Student: How does a nanobody grip a surface where greasy aromatic rings sit among charged side chains? That is the problem posed by this HTH hxlR-type domain-containing protein from the TACK group.

The target sequence is: MIDLSSKLRFLFGKGVIETIFYIAEFKKAGYYELYRQGFVVSRQAFSGILKVLEENGIAERKLIENRPPRVEYSLTGKGKEIAASLKHLNGIV

The starting nanobody is: QVQLVETGGGLVQPGGSLRLSCTASGFTVSNNVMTWYRQAPGKQRELVAVIGKIDDATNYTDSVRGRFTISRDNTKNMVYLQMNSLKPEDTAVYYCNVYGSGSWGQGTQVTVSS

Structure prediction before any mutation:
Amino acid sequence: MIDLSSKLRFLFGKGVIETIFYIAEFKKAGYYELYRQGFVVSRQAFSGILKVLEENGIAERKLIENRPPRVEYSLTGKGKEIAASLKHLNGIV
Amino acid sequence: QVQLVETGGGLVQPGGSLRLSCTASGFTVSNNVMTWYRQAPGKQRELVAVIGKIDDATNYTDSVRGRFTISRDNTKNMVYLQMNSLKPEDTAVYYCNVYGSGSWGQGTQVTVSS
């Protein structure tokens, strides 16, 4: 019997895989840049996705201290492995 | 039924320009994040450009930034890729798709050679 974790179920939430794929393809992405793609309708829901990705070690957040200051997101090693697995699965189904 | 048909490819000299078109049916391009990918012989398919749903936000890979422009015409349900200052390394089959889709059309061949 396969036991599903809440983390695995989160990955298939609306906009989550699309966000992971975007960061993987462009190597890094800003908050507003990601939000403008429209993977989810609300800014609050989108910020929640990024927070959970960071908290679970899938994405990392870096403060860019230029004018104006902004944050960049990139995938961790774990995040890159997850992105590759999801892309493979997406190509099969 | 969802279909995407790419056209506008051809043979051009370095420094030349081409405009690729993508005709969508079975869905509305304005409701989707739309992409262009390319695949050179013997290489993996790579993302080139994306256009988002909110305010038509665009992004490009570094190899094409400043030379290529993605756009769409929602009244015609079409996506475009304007390619300027073409280089031999841009030679590839170009594909239009919905972001995250694993299904691909025939693509359109672009060949940049003197």
């Amino acid at each position: 019997m396969i036991d599903l974790s809440s983390k695995l179920r989160f990955l298939f939430g609306k906009g989550v895989i699309e966000t992971i794929f975007y960061i993987a393809e462009f190597k890094k992405a800003g908050y507003y840049e990601l939000y403008r793609q429209g993977f989810v309708v609300s800014r609050q829901a989108f910020s929640g996705i990024l927070k959970v990705l960071e908290e679970n070690g899938i994405a990392e957040r870096k403060l860019i201290e230029n004018r104006p200051p902004r944050v960049e997101y990139s995938l961790t090693g774990k995040g890159k492995e997850i992105a590759a697995s999801l892309k493979h699965l997406n190509g099969i189904v | 039924q969802v279909q995407l048909v790419e056209t506008g490819g051809g043979l051009v000299q370095p420094g030349g320009s081409l405009r690729l078109s993508c005709t969508a049916s079975g869905f509305t391009v304005s409701n989707n994040v739309m992409t262009w990918y390319r695949q050179a012989p013997g290489k993996q398919r790579e993302l080139v450009a994306v256009i988002g749903k909110i305010d038509d936000a665009t992004n490009y890979t570094d190899s094409v930034r400043g030379r290529f422009t993605i756009s769409r015409d929602n009244t015609k349900n079409m996506v475009y890729l304007q390619m300027n200052s073409l280089k031999p390394e841009d030679t590839a089959v170009y594909y239009c798709n919905v972001y995250g889709s694993g299904s691909w059309g025939q693509g359109t061949q672009v060949t940049v050679s003197s």

Tutor: It has to cover the rings while accommodating the charges. The target presents Phe21, Tyr22, Phe26 and Phe39 alongside Glu18, Glu25, Glu33 and Arg36, mostly on helices. The structures and outcomes here are all model predictions, so experiments might show something different. Numbering is sequential along each chain, with no antibody scheme.

Student: Each variant is compared with the best design so far, the baseline. What happens with G52A and N59S in the binder's CDR2?

Tutor: The pair is inferior by the score. Gly52 only grazes the target's Arg36 and Gln37, while Asn59 hydrogen-bonds to its Tyr22 and Glu33 and rests against Phe26. The variant has no reliable pose. Serine may be too short for those bonds, or alanine may crowd the loop, but the effects cannot be separated.

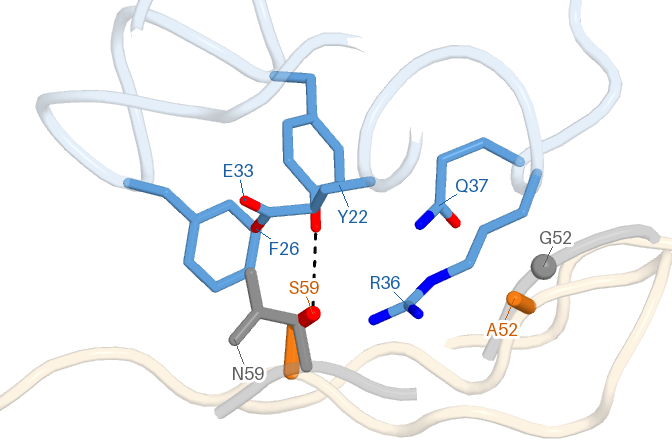
N59S and G52A near Tyr22, Phe26, Glu33, Arg36 and Gln37, with old side chains gray, new ones orange and target residues blue. Dashes in these pictures mark polar contacts in a single prediction; the discussion ignores those that don't recur across predictions.

Student: What about V33Q, in CDR1?

Tutor: It is predicted to impair binding. The binder's Val33 lies against the target's Phe39, and with glutamine the complex cannot be placed with confidence. A longer, polar side chain probably suits that ring less well than a compact hydrocarbon.

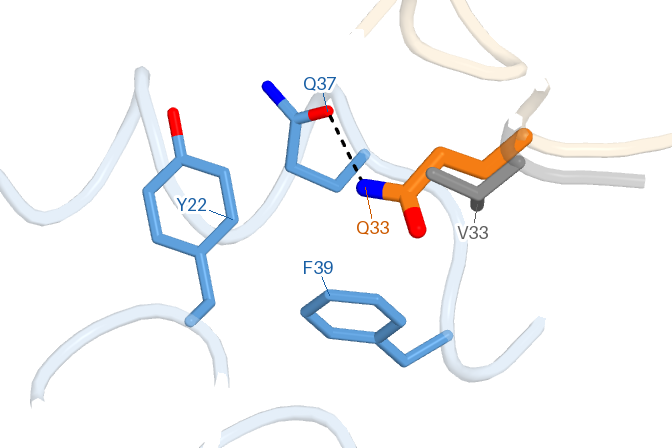
V33Q beside the target's Tyr22, Gln37 and Phe39.

Student: And G100L, in CDR3?

Tutor: This variant is superior by the score and becomes the baseline. Gly100 makes a backbone hydrogen bond to the target's Asn90. Leucine trades that for packing against Glu18 and Phe21, and the binder's neighboring Tyr99 gains a hydrogen bond to the Glu18 backbone. Covering the Phe21 ring plausibly outweighs the lost bond.

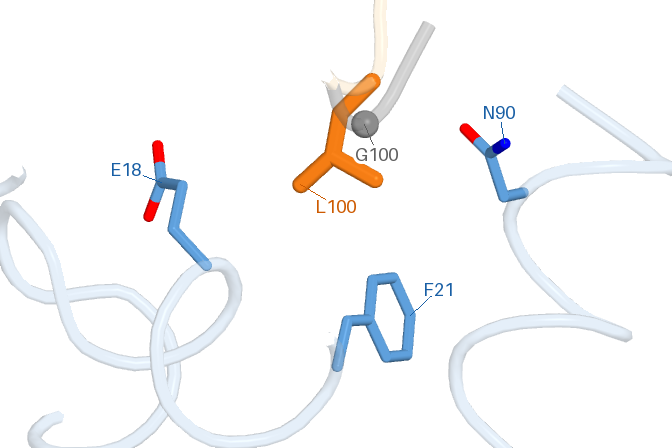
G100L with the target's Glu18, Phe21 and Asn90.

Student: How does A57Q in CDR2 fare?

Tutor: It is predicted to improve binding, so it is carried forward. Ala57 touches only the target's Arg36, whereas glutamine reaches Glu33 as well. The extra reach probably helps, and a neutral amide can sit beside either charge, although no new hydrogen bond appears.

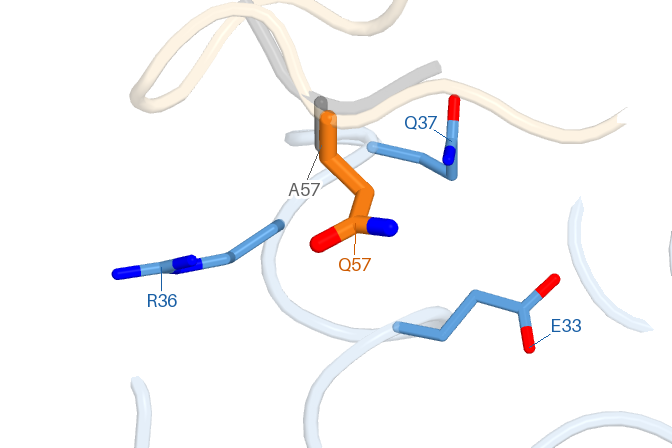
A57Q near the target's Glu33, Arg36 and Gln37.

Student: Suppose Q57Y and L100R come together.

Tutor: By the score, the result is far inferior. The baseline has Gln57 against the target's Glu33 and Arg36, and Leu100 against Glu18 and Phe21, but the variant finds no convincing pose. Tyrosine could be too bulky, or arginine a poor cover for Phe21 despite the acid nearby. Either or both could be responsible.

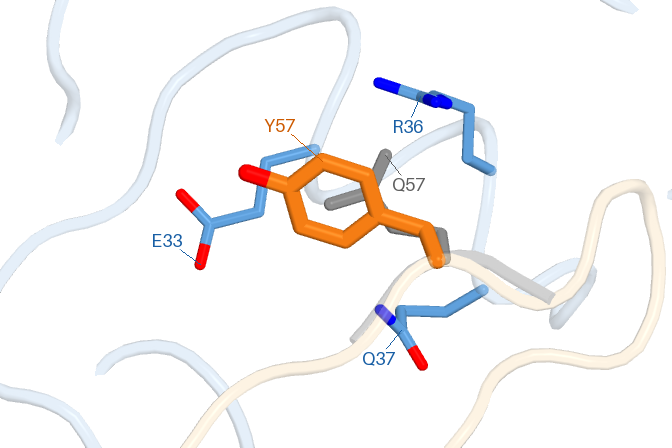
Q57Y alongside the target's Glu33, Arg36 and Gln37.

Student: What does Y99F do in CDR3?

Tutor: Predicted binding is essentially unchanged, and the baseline keeps tyrosine. Tyr99 hydrogen-bonds to the backbone of the target's Glu18 and Tyr22, and packs against both and Phe39. Phenylalanine loses the bonds but keeps the packing and adds Phe21. That suggests the ring matters more than its hydroxyl.

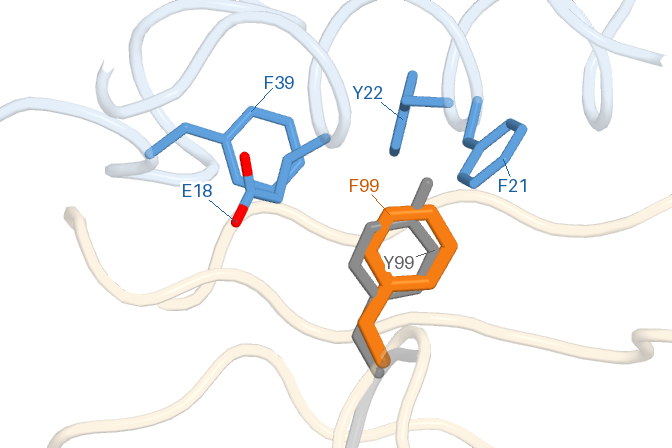
Y99F among the target's Glu18, Phe21, Tyr22 and Phe39.

Student: What comes of N59R?

Tutor: It is superior by the score, and Arg59 joins the baseline. Asparagine's hydrogen bonds to the target's Tyr22 and Glu33 give way to a salt bridge with Glu33 and hydrogen bonds to the backbone of Phe26 and Lys28. Arginine also lies along Tyr22, Phe26 and Glu33. It seems well suited to this mixed patch, since its long stem can cover rings while its flat, charged tip donates bonds in several directions.

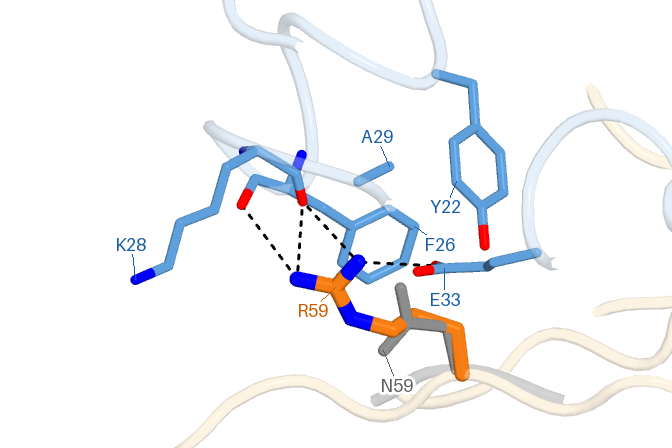
N59R with the target's Tyr22, Phe26, Lys28, Ala29 and Glu33.

Student: Does N31D in CDR1 make a difference?

Tutor: It comes out about level by the score and is not kept. Neither asparagine nor aspartate makes lasting contact with the target here, so the added charge apparently has little to act on.

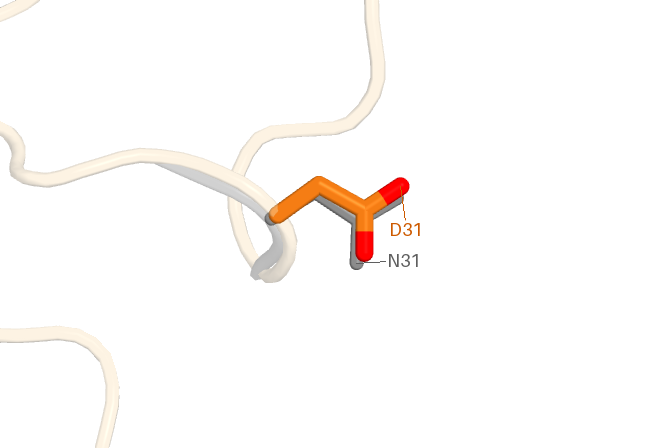
N31D, with no target residue close enough to be drawn.

Student: How about Q57L?

Tutor: That is predicted to impair binding severely. Leucine still touches the target's Glu33 and Arg36, and the binder's Asp55 gains packing against Arg36. However, the binder's Lys53 and Ile54 lose their backbone hydrogen bonds to the Arg36 backbone, and its Val33 loses contact with Gln37. Alanine is tolerated at 57, so missing polarity cannot be the whole reason. Leucine's branched bulk may push the loop out of register.

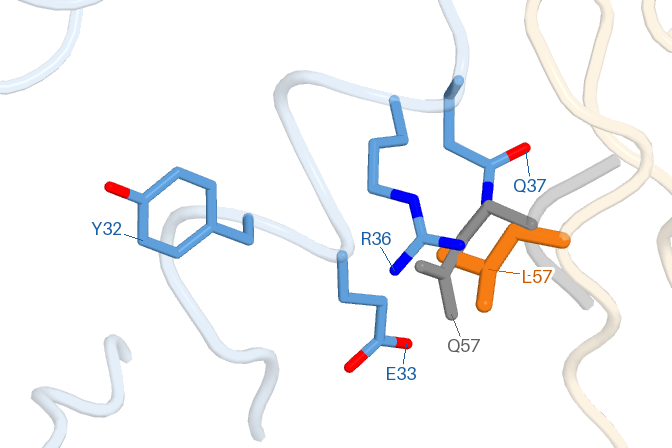
Q57L near the target's Tyr32, Glu33, Arg36 and Gln37.

Student: And if the change is Y99K?

Tutor: The variant is far inferior by the score. Tyr99 rests against the target's Tyr22 and Phe39 and bonds to the Tyr22 backbone, while lysine yields no dependable pose. Since phenylalanine serves about as well as tyrosine, the likely trouble is replacing a ring with a flexible, charged chain in aromatic surroundings.

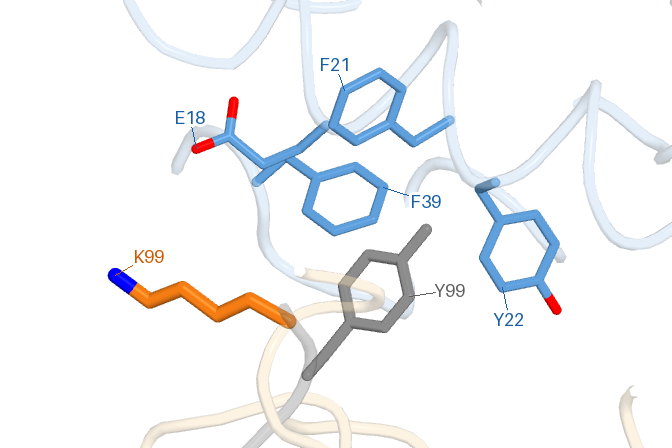
Y99K among the target's Glu18, Phe21, Tyr22 and Phe39.

Student: What is the effect of V33A with R59K?

Tutor: Together they are predicted to impair binding greatly, and the pose becomes uncertain. In the baseline, the binder's Val33 touches the target's Gln37 and Phe39, which alanine may be too small to reach. Lysine keeps the charge of Arg59 but may not reproduce its bonds. This pair alone cannot apportion the loss.

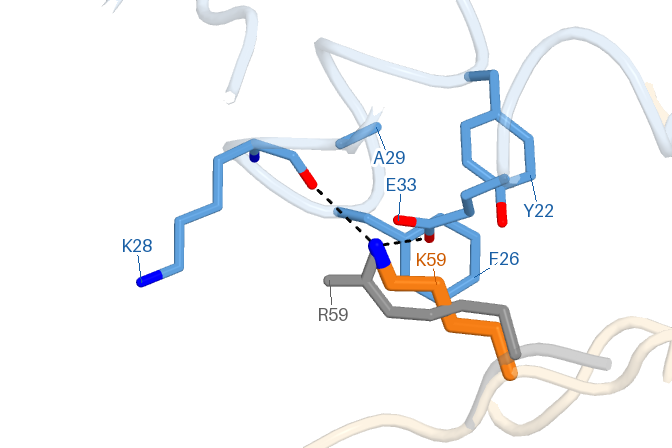
R59K beside the target's Tyr22, Phe26, Lys28, Ala29 and Glu33.

Student: And D55L with R59Y, both in CDR2?

Tutor: That combination is far inferior by the score, with no trustworthy pose. The binder's Asp55 forms a salt bridge with the target's Arg36, and its Arg59 forms one with the target's Glu33. Neutral replacements can make neither, and tyrosine brings a rigid ring, but the individual contributions are unresolved.

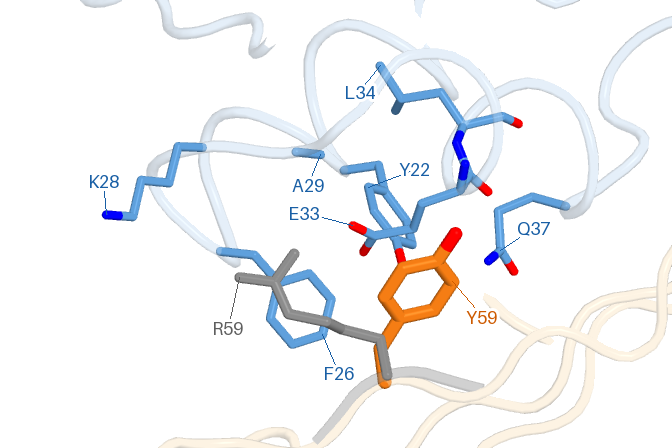
R59Y, laid onto the earlier design's pose, with the target's Tyr22, Phe26, Lys28, Ala29, Glu33, Leu34 and Gln37.

Student: Where do K53I and D55E leave things?

Tutor: Predicted binding stays about the same, so the baseline stands. Isoleucine loses the hydrogen bond from Lys53 to the target's Gly38 backbone, but still touches Gly38 and keeps the main-chain bonds to Arg36 and Gln37. Glutamate preserves the salt bridge to Arg36 and adds packing there. Position 53 seems to work largely through its backbone, though the changes could offset each other.

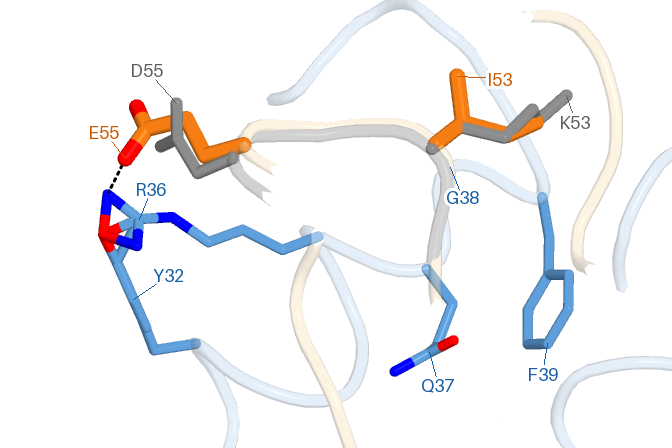
K53I and D55E near the target's Tyr32, Arg36, Gln37, Gly38 and Phe39.

Student: What does R59K do by itself?

Tutor: A large impairment of binding is predicted, and no pose is credible. This change is therefore damaging even without V33A. Positive charge near the target's Glu33 is evidently not enough. Arginine also bonds to the Phe26 and Lys28 backbone, and both it and asparagine end in flat hydrogen-bonding groups, which lysine lacks.

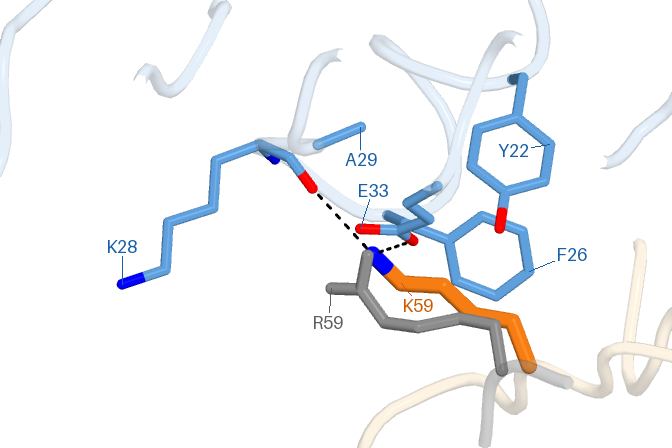
R59K alone, with the target's Tyr22, Phe26, Lys28, Ala29 and Glu33.

Student: What about D55R in CDR2 with S101G in CDR3?

Tutor: The pair is superior by the score, and both changes enter the baseline. The contacts do not explain it. The salt bridge from Asp55 to the target's Arg36 is replaced by positive charges close together, and neither serine nor glycine at 101 has a steady target contact. Glycine might let CDR3 settle differently, but neither change can take the credit alone. The salt bridge at least appears dispensable.

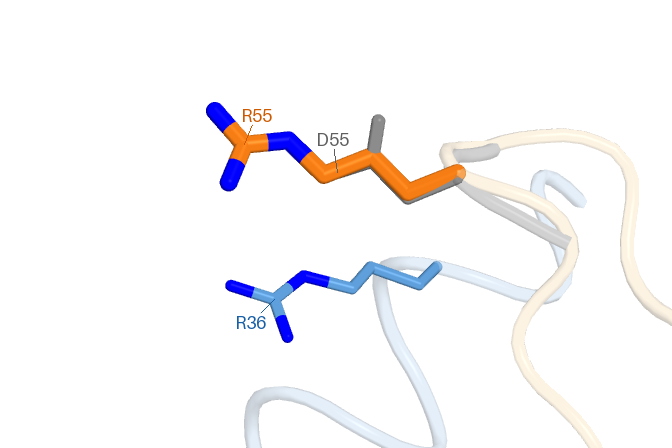
D55R next to the target's Arg36.

Student: How does R59L compare?

Tutor: It is far inferior by the score and has no well-defined pose. Leucine could in principle cover the target's Tyr22 and Phe26, but its side chain cannot pair with Glu33 or bond to the Phe26 and Lys28 backbone. Hydrophobic contact alone seems insufficient here.

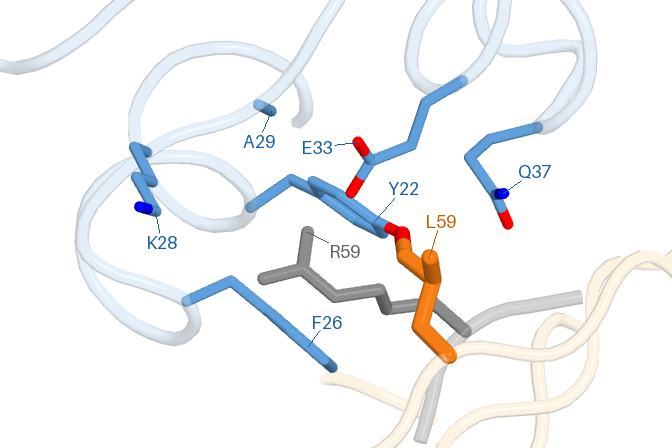
R59L with the target's Tyr22, Phe26, Lys28, Ala29, Glu33 and Gln37.

Student: Which design is best overall?

Tutor: The one carrying D55R, A57Q, N59R, G100L and S101G. It is far superior to the start by the score, and its interface is predicted with confidence.

Its sequence is: QVQLVETGGGLVQPGGSLRLSCTASGFTVSNNVMTWYRQAPGKQRELVAVIGKIRDQTRYTDSVRGRFTISRDNTKNMVYLQMNSLKPEDTAVYYCNVYLGGSWGQGTQVTVSS

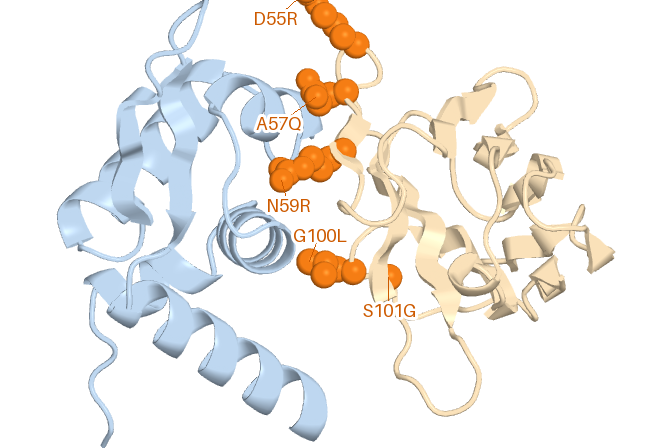
The whole final complex, with the target pale blue, the binder pale orange and side chains that differ from the start as orange spheres.

Student: So what does this target want from a binder?

Tutor: The predictions favor nonpolar cover for its rings. That means an aromatic residue at binder position 99 against the target's Tyr22 and Phe39, leucine at 100 against Phe21, and compact valine at 33 against Phe39. The binder's Leu47 and Val50 cover Phe26, though no variant probes them.

Around the target's Glu33, they favor arginine at 59, combining packing, a salt bridge and bonds to the backbone, with glutamine at 57. The main chain of binder residues 53 and 54 should stay paired with the target's backbone around Arg36 and Gln37. Position 55 need not be acidic, although arginine there is supported only together with Gly101.

They disfavor lysine or leucine at 59, lysine at 99, glutamine at 33 and leucine at 57. Matching charge or hydrophobicity is not enough in these models, where a side chain's shape and hydrogen bonding also have to fit its spot.